Side-chain replacements in a nanobody modelled against a dehydratase

The starting design is a nanobody of 120 residues that sits against 3-hydroxymyristoyl-(acyl carrier protein) dehydratase, using all three of its CDR loops and one face of its framework. All structures and binding outcomes described here come from computation, and none has been measured.

Target sequence: MHIKDTLPHRYPFLMIDKVTNVKQGESVTGYKLITNNEWFINDSQKHMPHMLIVEALAQLSAFVHISDSDGLGFLSSLDGVTFHEKAYPGDKLNLHYELTRNRRGFVLGKGTATVNNQPIVTIEKLLIYQTE

Starting nanobody: EVQLVESGGGLVKPGGSLRLSCAASGFTLSRGIAAWFRQAPGKEREFVSAIFIVGSTYYADSVKGRFTISRDNAKNSLYLQMNSLRAEDTAVYYCAAGRMFLGGGPATYWGQGTLVTVSS

The two are predicted to dock like this:
């Protein structure tokens, strides 16, 4: 699956390099390769900001419910966000999103991001409002 | 059609202040990430500051403590308050906005830029 066919995001806001597994209506897995050339990495910022990892998980959620709809998805709320370890240049940031409820345009799910099975970010409730 | 229009650039002495504005139309800034980038002559575009949908903010280390990003949802406008300006802040400043999630059409938008010159 080509990310750019599903997500309209481009530089500097596209935060996913590949979607690797989609269980339609259930879960999706993907990754981002973190490099030294990222706009958010410099001499004073050596790790990927956790809020961008939250954004990556939100972008990943778009692939759990593939449809013909051209509707817009908007982040409505975040609950249970925990920042664990840091992710650095050279890391493969593994991303997982699990759908828990999809009702009347509200899409609720859970997100996890890991590096070598070490937790980086977890989100207990990621709520997206999707028009149409 | 989405438009981002920057304003507020100009000539200012070192140590001075400027406030940049970015008016958005066709796109609701509070539903995505909004950011400022800058490009000095002969250099690559670099990140300055961003504000996320939940209101959290992020700054490049070179501007932390001197610059403040903010968003006025009623005016659908993004701001950058720049204090304690230095010669190295001289650049064209660009407003950028990105949708967080799904939708038809382009999800990353750029303004035309506004020039800031910091000089004696």
């Amino acid at each position: 699956m080509h990310i750019k066919d599903t997500l309209p995001h481009r530089y500097p806001f596209l935060m996913i390099d590949k979607v690797t597994n989609v269980k339609q209506g259930e879960s999706v897995t993907g990754y981002k390769l973190i490099t030294n050339n990222e706009w958010f990495i410099n001499d004073s910022q050596k790790h990927m900001p956790h809020m961008l990892i939250v954004e990556a998980l939100a972008q990943l959620s778009a692939f759990v419910h593939i449809s013909d709809s051209d509707g817009l998805g908007f982040l409505s709320s975040l609950d249970g966000v925990t920042f664990h370890e840091k992710a650095y240049p050279g890391d493969k940031l593994n991303l997982h999103y699990e759908l828990t409820r999809n009702r009347r345009g509200f899409v609720l799910g859970k997100g996890t991001a890991t590096v070598n099975n070490q937790p980086i970010v977890t989100i207990e409730k990621l709520l997206i409002y999707q028009t149409e | 059609e989405v438009q981002l229009v920057e304003s507020g650039g100009g000539l200012v002495k070192p140590g001075g202040s400027l406030r940049l504005s970015c008016a958005a139309s066709g796109f609701t800034l509070s539903r995505g990430i909004a950011a400022w980038f800058r490009q000095a002559p002969g250099k690559e575009r670099e990140f300055v500051s961003a504000i996320f949908i939940v209101g959290s903010t992020y700054y490049a280390d070179s501007v932390k403590g001197r610059f403040t990003i903010s968003r006025d949802n009623a005016k659908n406008s993004l701001y950058l308050q720049m204090n304690s300006l230095r010669a190295e802040d001289t650049a064209v400043y660009y407003c950028a906005a990105g949708r967080m999630f799904l939708g038809g059409g382009p999800a990353t938008y750029w303004g035309q830029g506004t020039l800031v010159t910091v000089s004696s």

Residues are numbered sequentially along each chain, without an antibody numbering scheme. In the binder's CDR3, Phe101 and Leu102 lie among target residues Ala58, Gln59, Ala62, Gly73 and Ile128. Binder residues Arg99, Met100, Ala107 and Thr108 follow the target loop from Pro8 to Phe13, making hydrogen bonds to its His9 and Arg10. In CDR1, Arg31 rests on target Phe74, and Ile33 on target Phe13 and Glu55. CDR2 covers the target's Met51, Leu52 and Leu75, while framework aromatics meet its Pro12 and Trp39. This design is the first lead, and each step is built on and compared with the current lead.

The first step combines R31K in CDR1 with Y58R in CDR2, and we would expect binding on par with the current lead's. Lys31 does not keep the arginine's contact with target Phe74. Arg58 lies against target Gln45 and Pro49 as the tyrosine did, and adds a hydrogen bond to Gln45. Small gains and losses may cancel here, and neither replacement is kept.

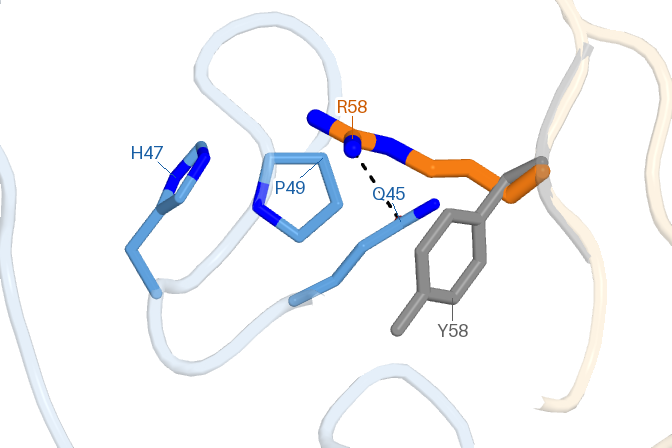
Y58R beside target Gln45, His47 and Pro49, with the old binder laid onto the new pose, the old side chain in gray, the new in orange and target residues in blue. Throughout, dashed lines are the polar contacts of just the one model drawn; some don't hold up in repeat predictions, and the text doesn't count them.

For F52N in CDR2 with A107N in CDR3, the predicted outcome is a loss of affinity. In the lead, Phe52 covers Met51 and Leu52 on a target helix, and Ala107 fits against target Pro8 and His9. A polar amide is plausibly a poor substitute at either site, but the variant cannot be placed reliably on the target, so its contacts are unknown. The lead stands.

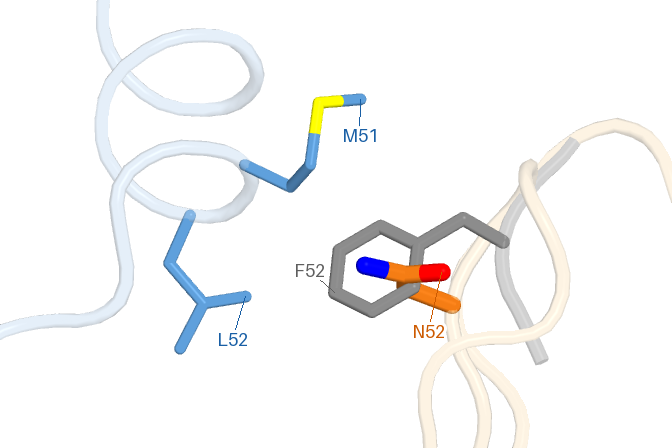
F52N with target Met51 and Leu52.

Introducing I33N in CDR1 and G104V in CDR3 is predicted to loosen the lead's grip on the target. The binder's Ile33 offers a hydrocarbon surface to target Phe13 and Glu55, whereas its Gly104 only grazes target Asp70. No dependable structure emerges for the new complex. Poorer packing at position 33 and reduced backbone freedom at 104 are both possible causes, and the pair is dropped.

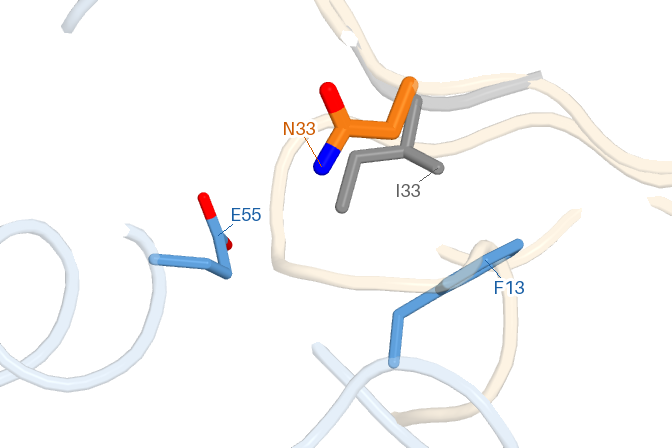
I33N near target Phe13 and Glu55, with the variant laid onto the earlier design's pose.

With G103I and A107W, both in CDR3, affinity is estimated to be lower than the current lead's. Binder Gly103 lies at the edge of contact with target Pro8, Asp70 and Gly71, and binder Ala107 is already against Pro8 and His9. Two much larger side chains may crowd this region, although the variant's placement is too uncertain to show it. Neither is retained.

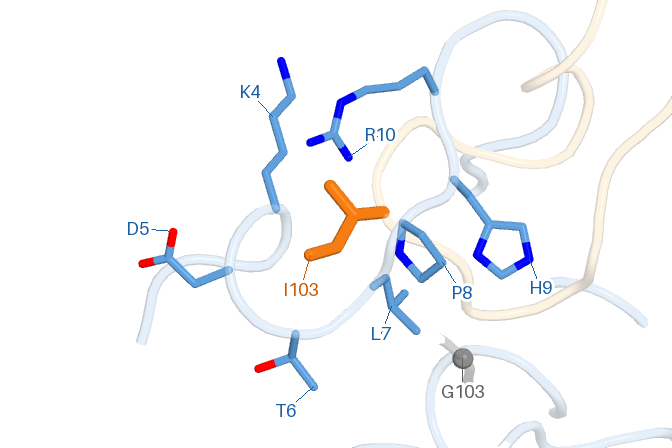
G103I beside the target segment from Lys4 to Arg10, with the variant laid onto the earlier design's pose.

For the single CDR3 replacement L102H, we would expect binding much like the lead's. Leu102 rests on target Ala62 and shares a main-chain hydrogen bond with target Gly73, while His102 merely brushes target Gly71 and Leu72. The contacts do not explain why this costs so little. Leucine stays.

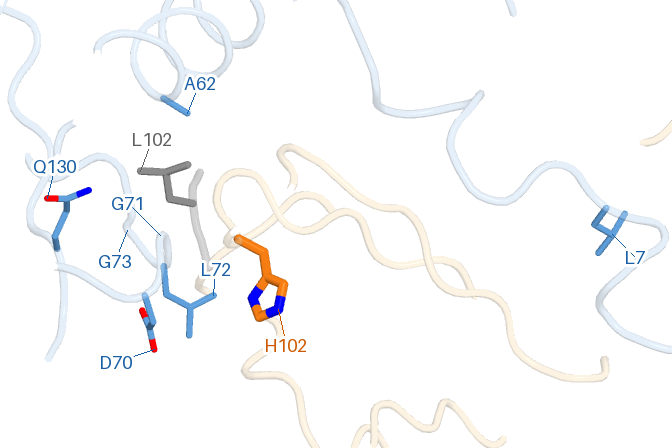
L102H among target residues including Ala62, Gly71, Leu72 and Gly73.

The next step pairs M100F with G104R in CDR3, and the prediction is a gain of affinity. Met100 touches target Glu55 and bonds through its backbone to target His9; Phe100 instead meets Ala58 on the target helix. Where glycine had almost no contact, Arg104 forms a salt bridge with target Asp70 and a hydrogen bond to the backbone of target Asp68. A long, positive side chain seems well matched to this acidic loop, though the step cannot divide the credit. Both replacements enter the lead.

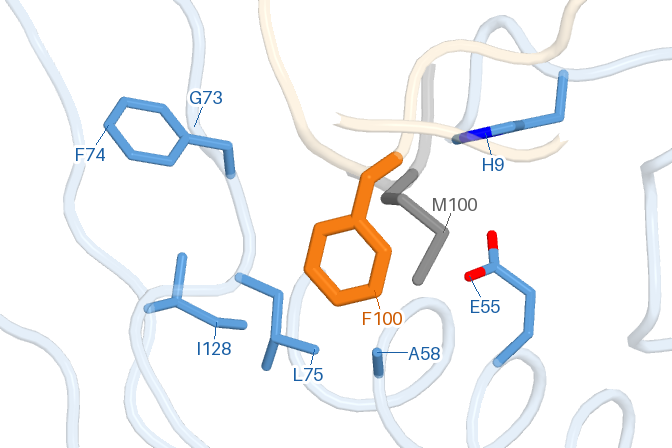
M100F with target residues including His9, Glu55, Ala58 and Phe74.

Adding A96W and F101I to CDR3 leaves the modelled grip about unchanged. Trp96 lies on target Phe13, as the alanine did. In the current lead, Phe101 only skims target Ala62 and Gly73, and Ile101 makes similarly faint contact with target Phe63. Because the nanobody also docks differently, the tie is weak evidence that these side chains are interchangeable. The lead is retained.

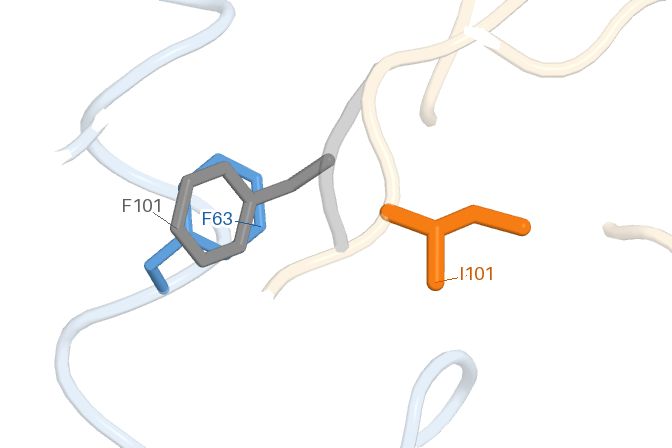
F101I near target Phe63, with the old binder laid onto the new pose.

The R31W variant's affinity is estimated to be close to the current lead's. The indole keeps the arginine's contact with target Phe74 and extends to target Leu72. Elsewhere, binder Tyr58 gains a hydrogen bond to target Gln45, and binder Phe101 reaches target Gln130. The extra contacts bring no clear advantage, so Arg31 remains.

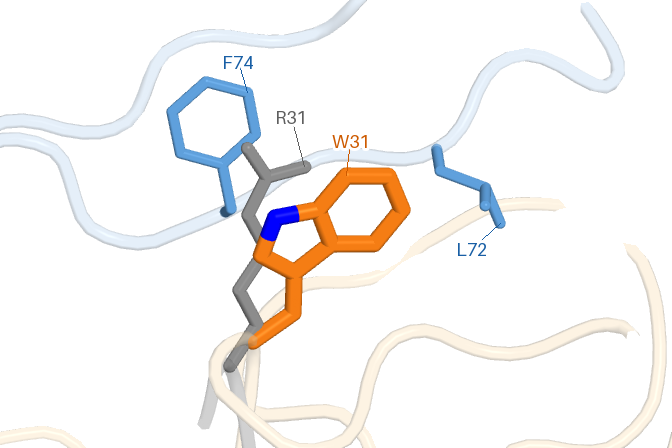
R31W with target Leu72 and Phe74.

For R31S together with G105A in CDR3, we would expect binding level with the lead's. Serine still reaches target Phe74, and Ala105 lightly touches target Pro8 where glycine had no lasting partner. Binder Arg104 loses its salt bridge to target Asp70, which suggests that this bridge alone is not decisive. The pair is set aside, and position 31 appears tolerant of quite different side chains.

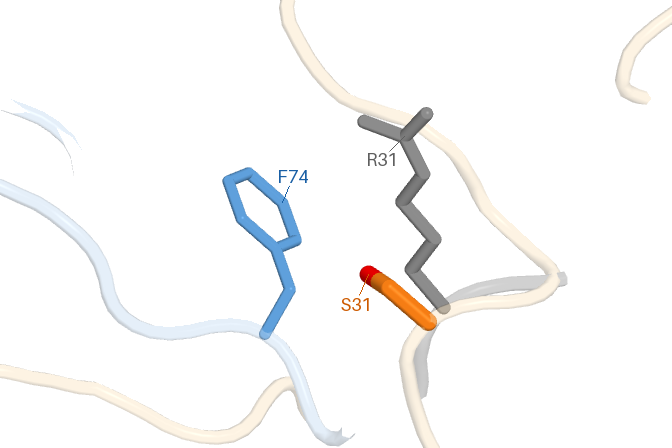
R31S beside target Phe74.

For G103F with A107L, the computed outcome is a loss of affinity. Phe103 settles against target Gly71 and Gln130, where glycine made no stable contact, and Leu107 presses on target Pro8 and His9, which alanine only grazes in this lead. Meanwhile, binder Ala96 loses target Phe13. The added bulk may gain local contacts at the expense of how CDR3 sits as a whole. The small residues stay.

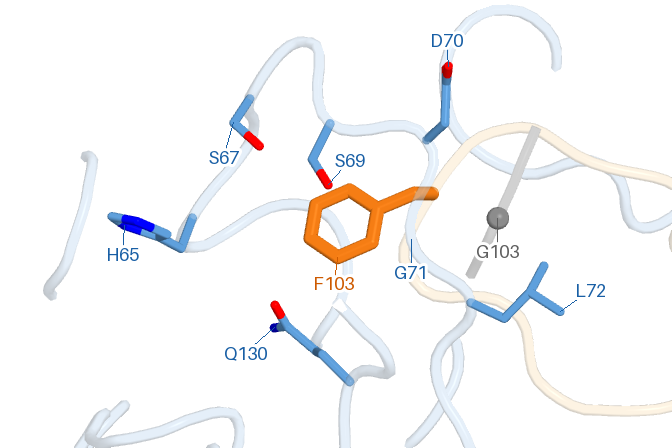
G103F among target residues including Asp70, Gly71, Leu72 and Gln130.

Placing A97V and F100A in CDR3 is predicted to weaken the lead's hold. Binder position 97 scarcely reaches target Phe13 with either side chain. Ala100 gives up the ring's contact with target Ala58 and only skims target Glu55 and Gln59, while target Ala62 changes partners from binder Leu102 to Phe101. Unfilled space at position 100 is a reasonable explanation, although the valine may contribute. Neither replacement is kept.

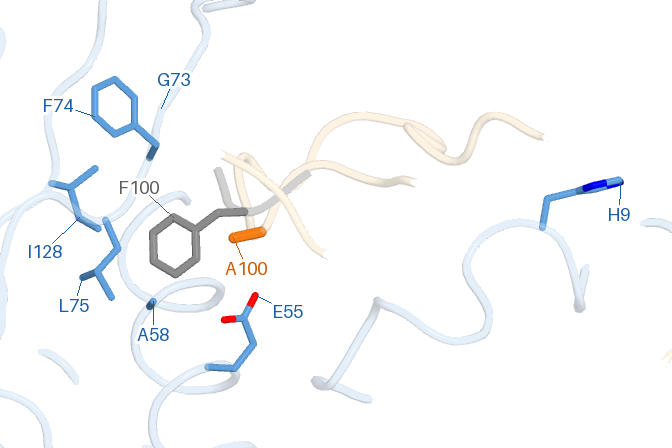
F100A with target residues including His9, Glu55 and Ala58.

With R99V and T108M in CDR3, estimated affinity falls below the current lead's. In that lead, Arg99 lies along target Leu72 and Thr108 against target Phe13. Valine may be too short for the first contact, or methionine too long for the second, but without a trustworthy model of the variant complex these remain conjectures. The lead is unchanged.

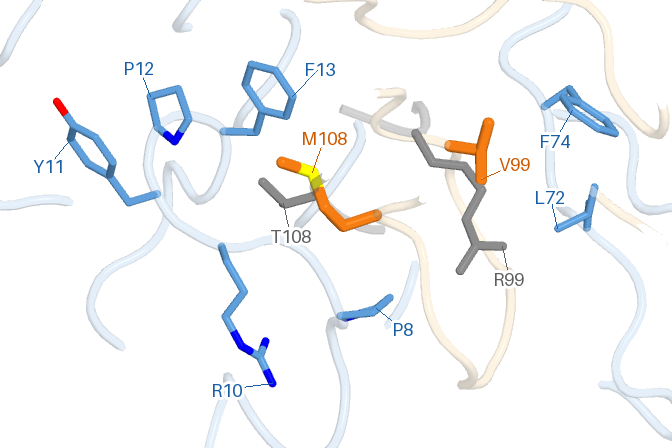
T108M and R99V with target residues including Arg10, Phe13, Leu72 and Phe74.

For G98E in CDR3 with F100M, which restores the starting methionine, we would expect stronger binding than the lead's. Gly98 hardly meets target Phe13, whereas Glu98 lies against both Phe13 and His9 of the target and hydrogen-bonds to the histidine. Met100 gives up target Ala58 for glancing contacts with target His9 and Leu72 through Phe74. The contacts point toward the glutamate, despite the like charge of target Glu55 nearby, but its effect is not isolated. The new lead carries Glu98, Met100 and Arg104.

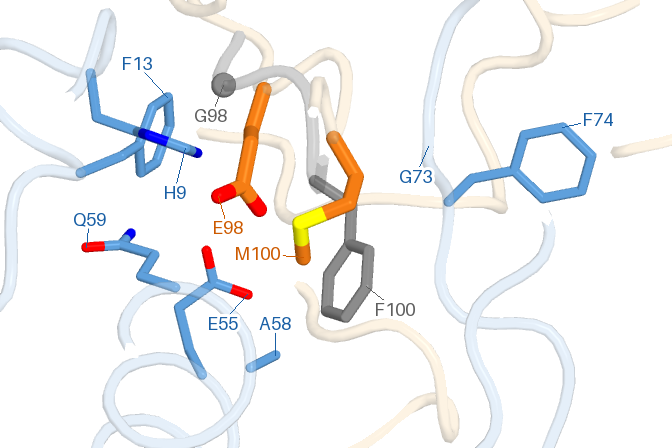
F100M and G98E with target residues including His9, Phe13, Glu55 and Ala58.

For V54D alone, in CDR2, the predicted outcome is a large gain of affinity. Aspartate rests on target Met51 just as valine did, so the local contact does not explain the result. Elsewhere, binder Met100 gains target Pro8 and binder Phe101 gains target Glu55, while binder Ile53 eases away from target Leu75. A subtle resettling of the interface may be involved. Asp54 joins the lead.

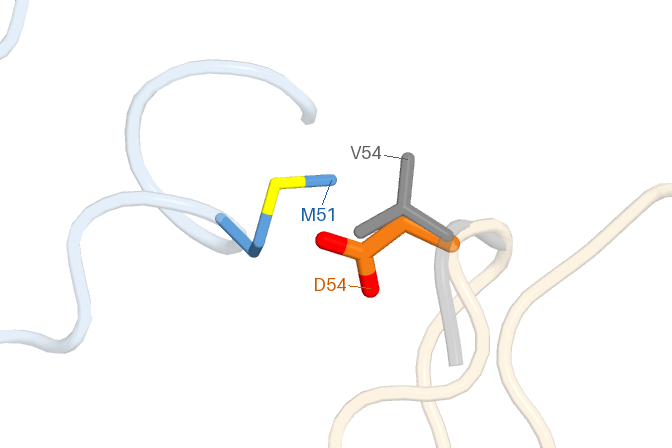
V54D beside target Met51.

Introducing R31L and E98Y is predicted to loosen the lead's grip greatly. Leu31 loses target Phe74. Tyr98 retains the glutamate's contacts with target His9 and Phe13, removes the like-charge pairing and adds hydrogen bonds to target Glu55 and Gln59. However, the nanobody shifts, and its Ile33, Phe37 and Asp54 lose target Glu55, Trp39 and Met51, respectively. Given the earlier tolerance at position 31, the likelier cause is a tyrosine ring that fits only by displacing the binder. Both replacements are discarded.

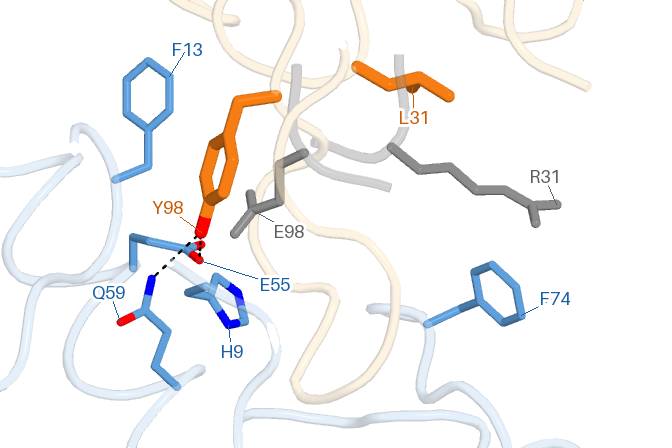
E98Y and R31L with target His9, Phe13, Glu55, Gln59 and Phe74.

With I53M in CDR2 and R104Y in CDR3, affinity is estimated to be far lower than the current lead's. Met53 makes fuller contact with target Leu75 than isoleucine does. Tyr104 cannot form the arginine's salt bridge and only brushes target Asp68 and Asp70. Binder Met100 also gains target Leu75 while losing target Pro8 and its backbone bond to target His9. The lost charge and the disturbance of CDR3 may both matter, and the lead stands.

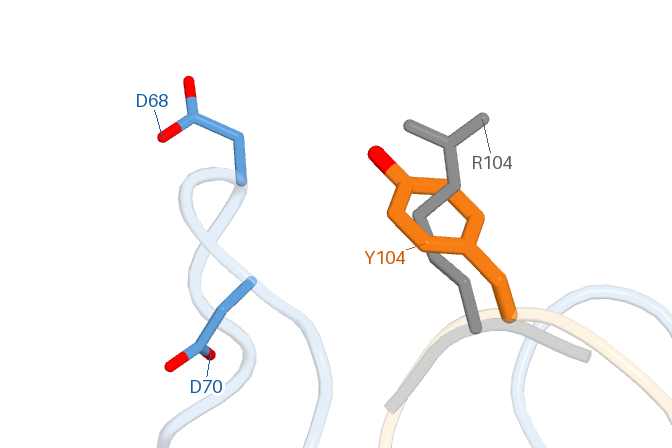
R104Y with target Asp68 and Asp70.

For A107F with T108W, we would expect much weaker binding than the lead's. The binder's Ala107 nestles against target Pro8 and His9, with a main-chain hydrogen bond to Pro8, and its Thr108 bonds to the backbone of target Arg10. Both bonds disappear: Phe107 finds no lasting partner, and Trp108 keeps only target Phe13. The nanobody shifts, losing framework contacts with target Tyr11, Trp39 and Asp43. Large rings probably prevent the two backbones from approaching closely, and the pair is not kept.

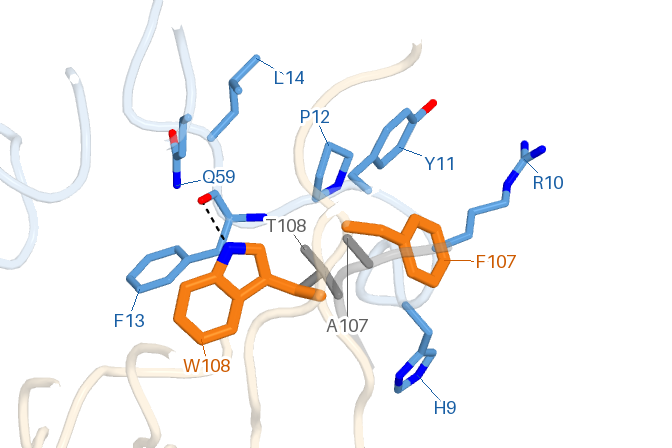
T108W and A107F with target residues His9 through Leu14 and Gln59.

The best design of the series differs from the start by V54D, G98E and G104R. It is predicted to bind far better than the starting nanobody, and its interface is modelled with confidence.

Final nanobody: EVQLVESGGGLVKPGGSLRLSCAASGFTLSRGIAAWFRQAPGKEREFVSAIFIDGSTYYADSVKGRFTISRDNAKNSLYLQMNSLRAEDTAVYYCAAERMFLGRGPATYWGQGTLVTVSS

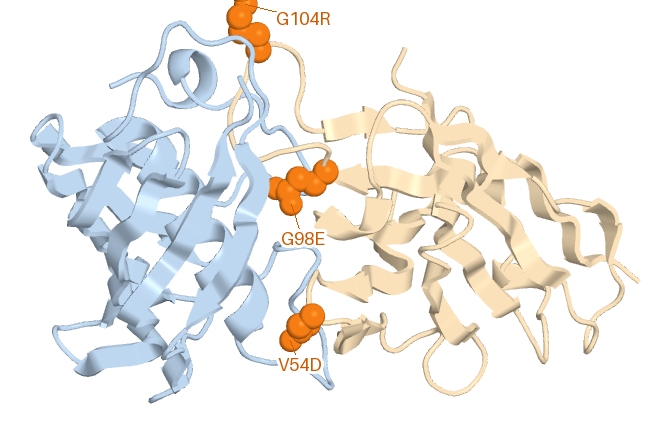
The whole final complex, with the target in pale blue, the binder in pale orange and the side chains that differ from the start as orange spheres.

The predictions favor a binder that lies close along the target loop from Pro8 to Phe13. In the best design, Glu98 bonds to target His9, while compact Ala107 and Thr108 bond to the target backbone. Nonpolar binder residues carry much of the remaining interface: Ile33, Phe37, Phe47 and Trp110 around target Pro12, Phe13 and Trp39, Phe52 on target Met51 and Leu52, and Met100 through Leu102 by the target's Ala58 helix and Gly73 strand. Aspartate at binder position 54 is the best-supported single choice, though its mechanism is unclear. The favored designs also have arginine at 104, facing target Asp70, and a sizeable nonpolar side chain at 100, while binder position 31 appears permissive.

The predictions disfavor variants with bulky residues at binder positions 103, 107 and 108, tyrosine at 98 or 104, alanine at 100, or asparagine in place of the nonpolar residues at 33 and 52. Each of these cautions rests on paired replacements. Together they suggest that added contacts help against this target only when the binder keeps its close seating on the Pro8 to Phe13 loop.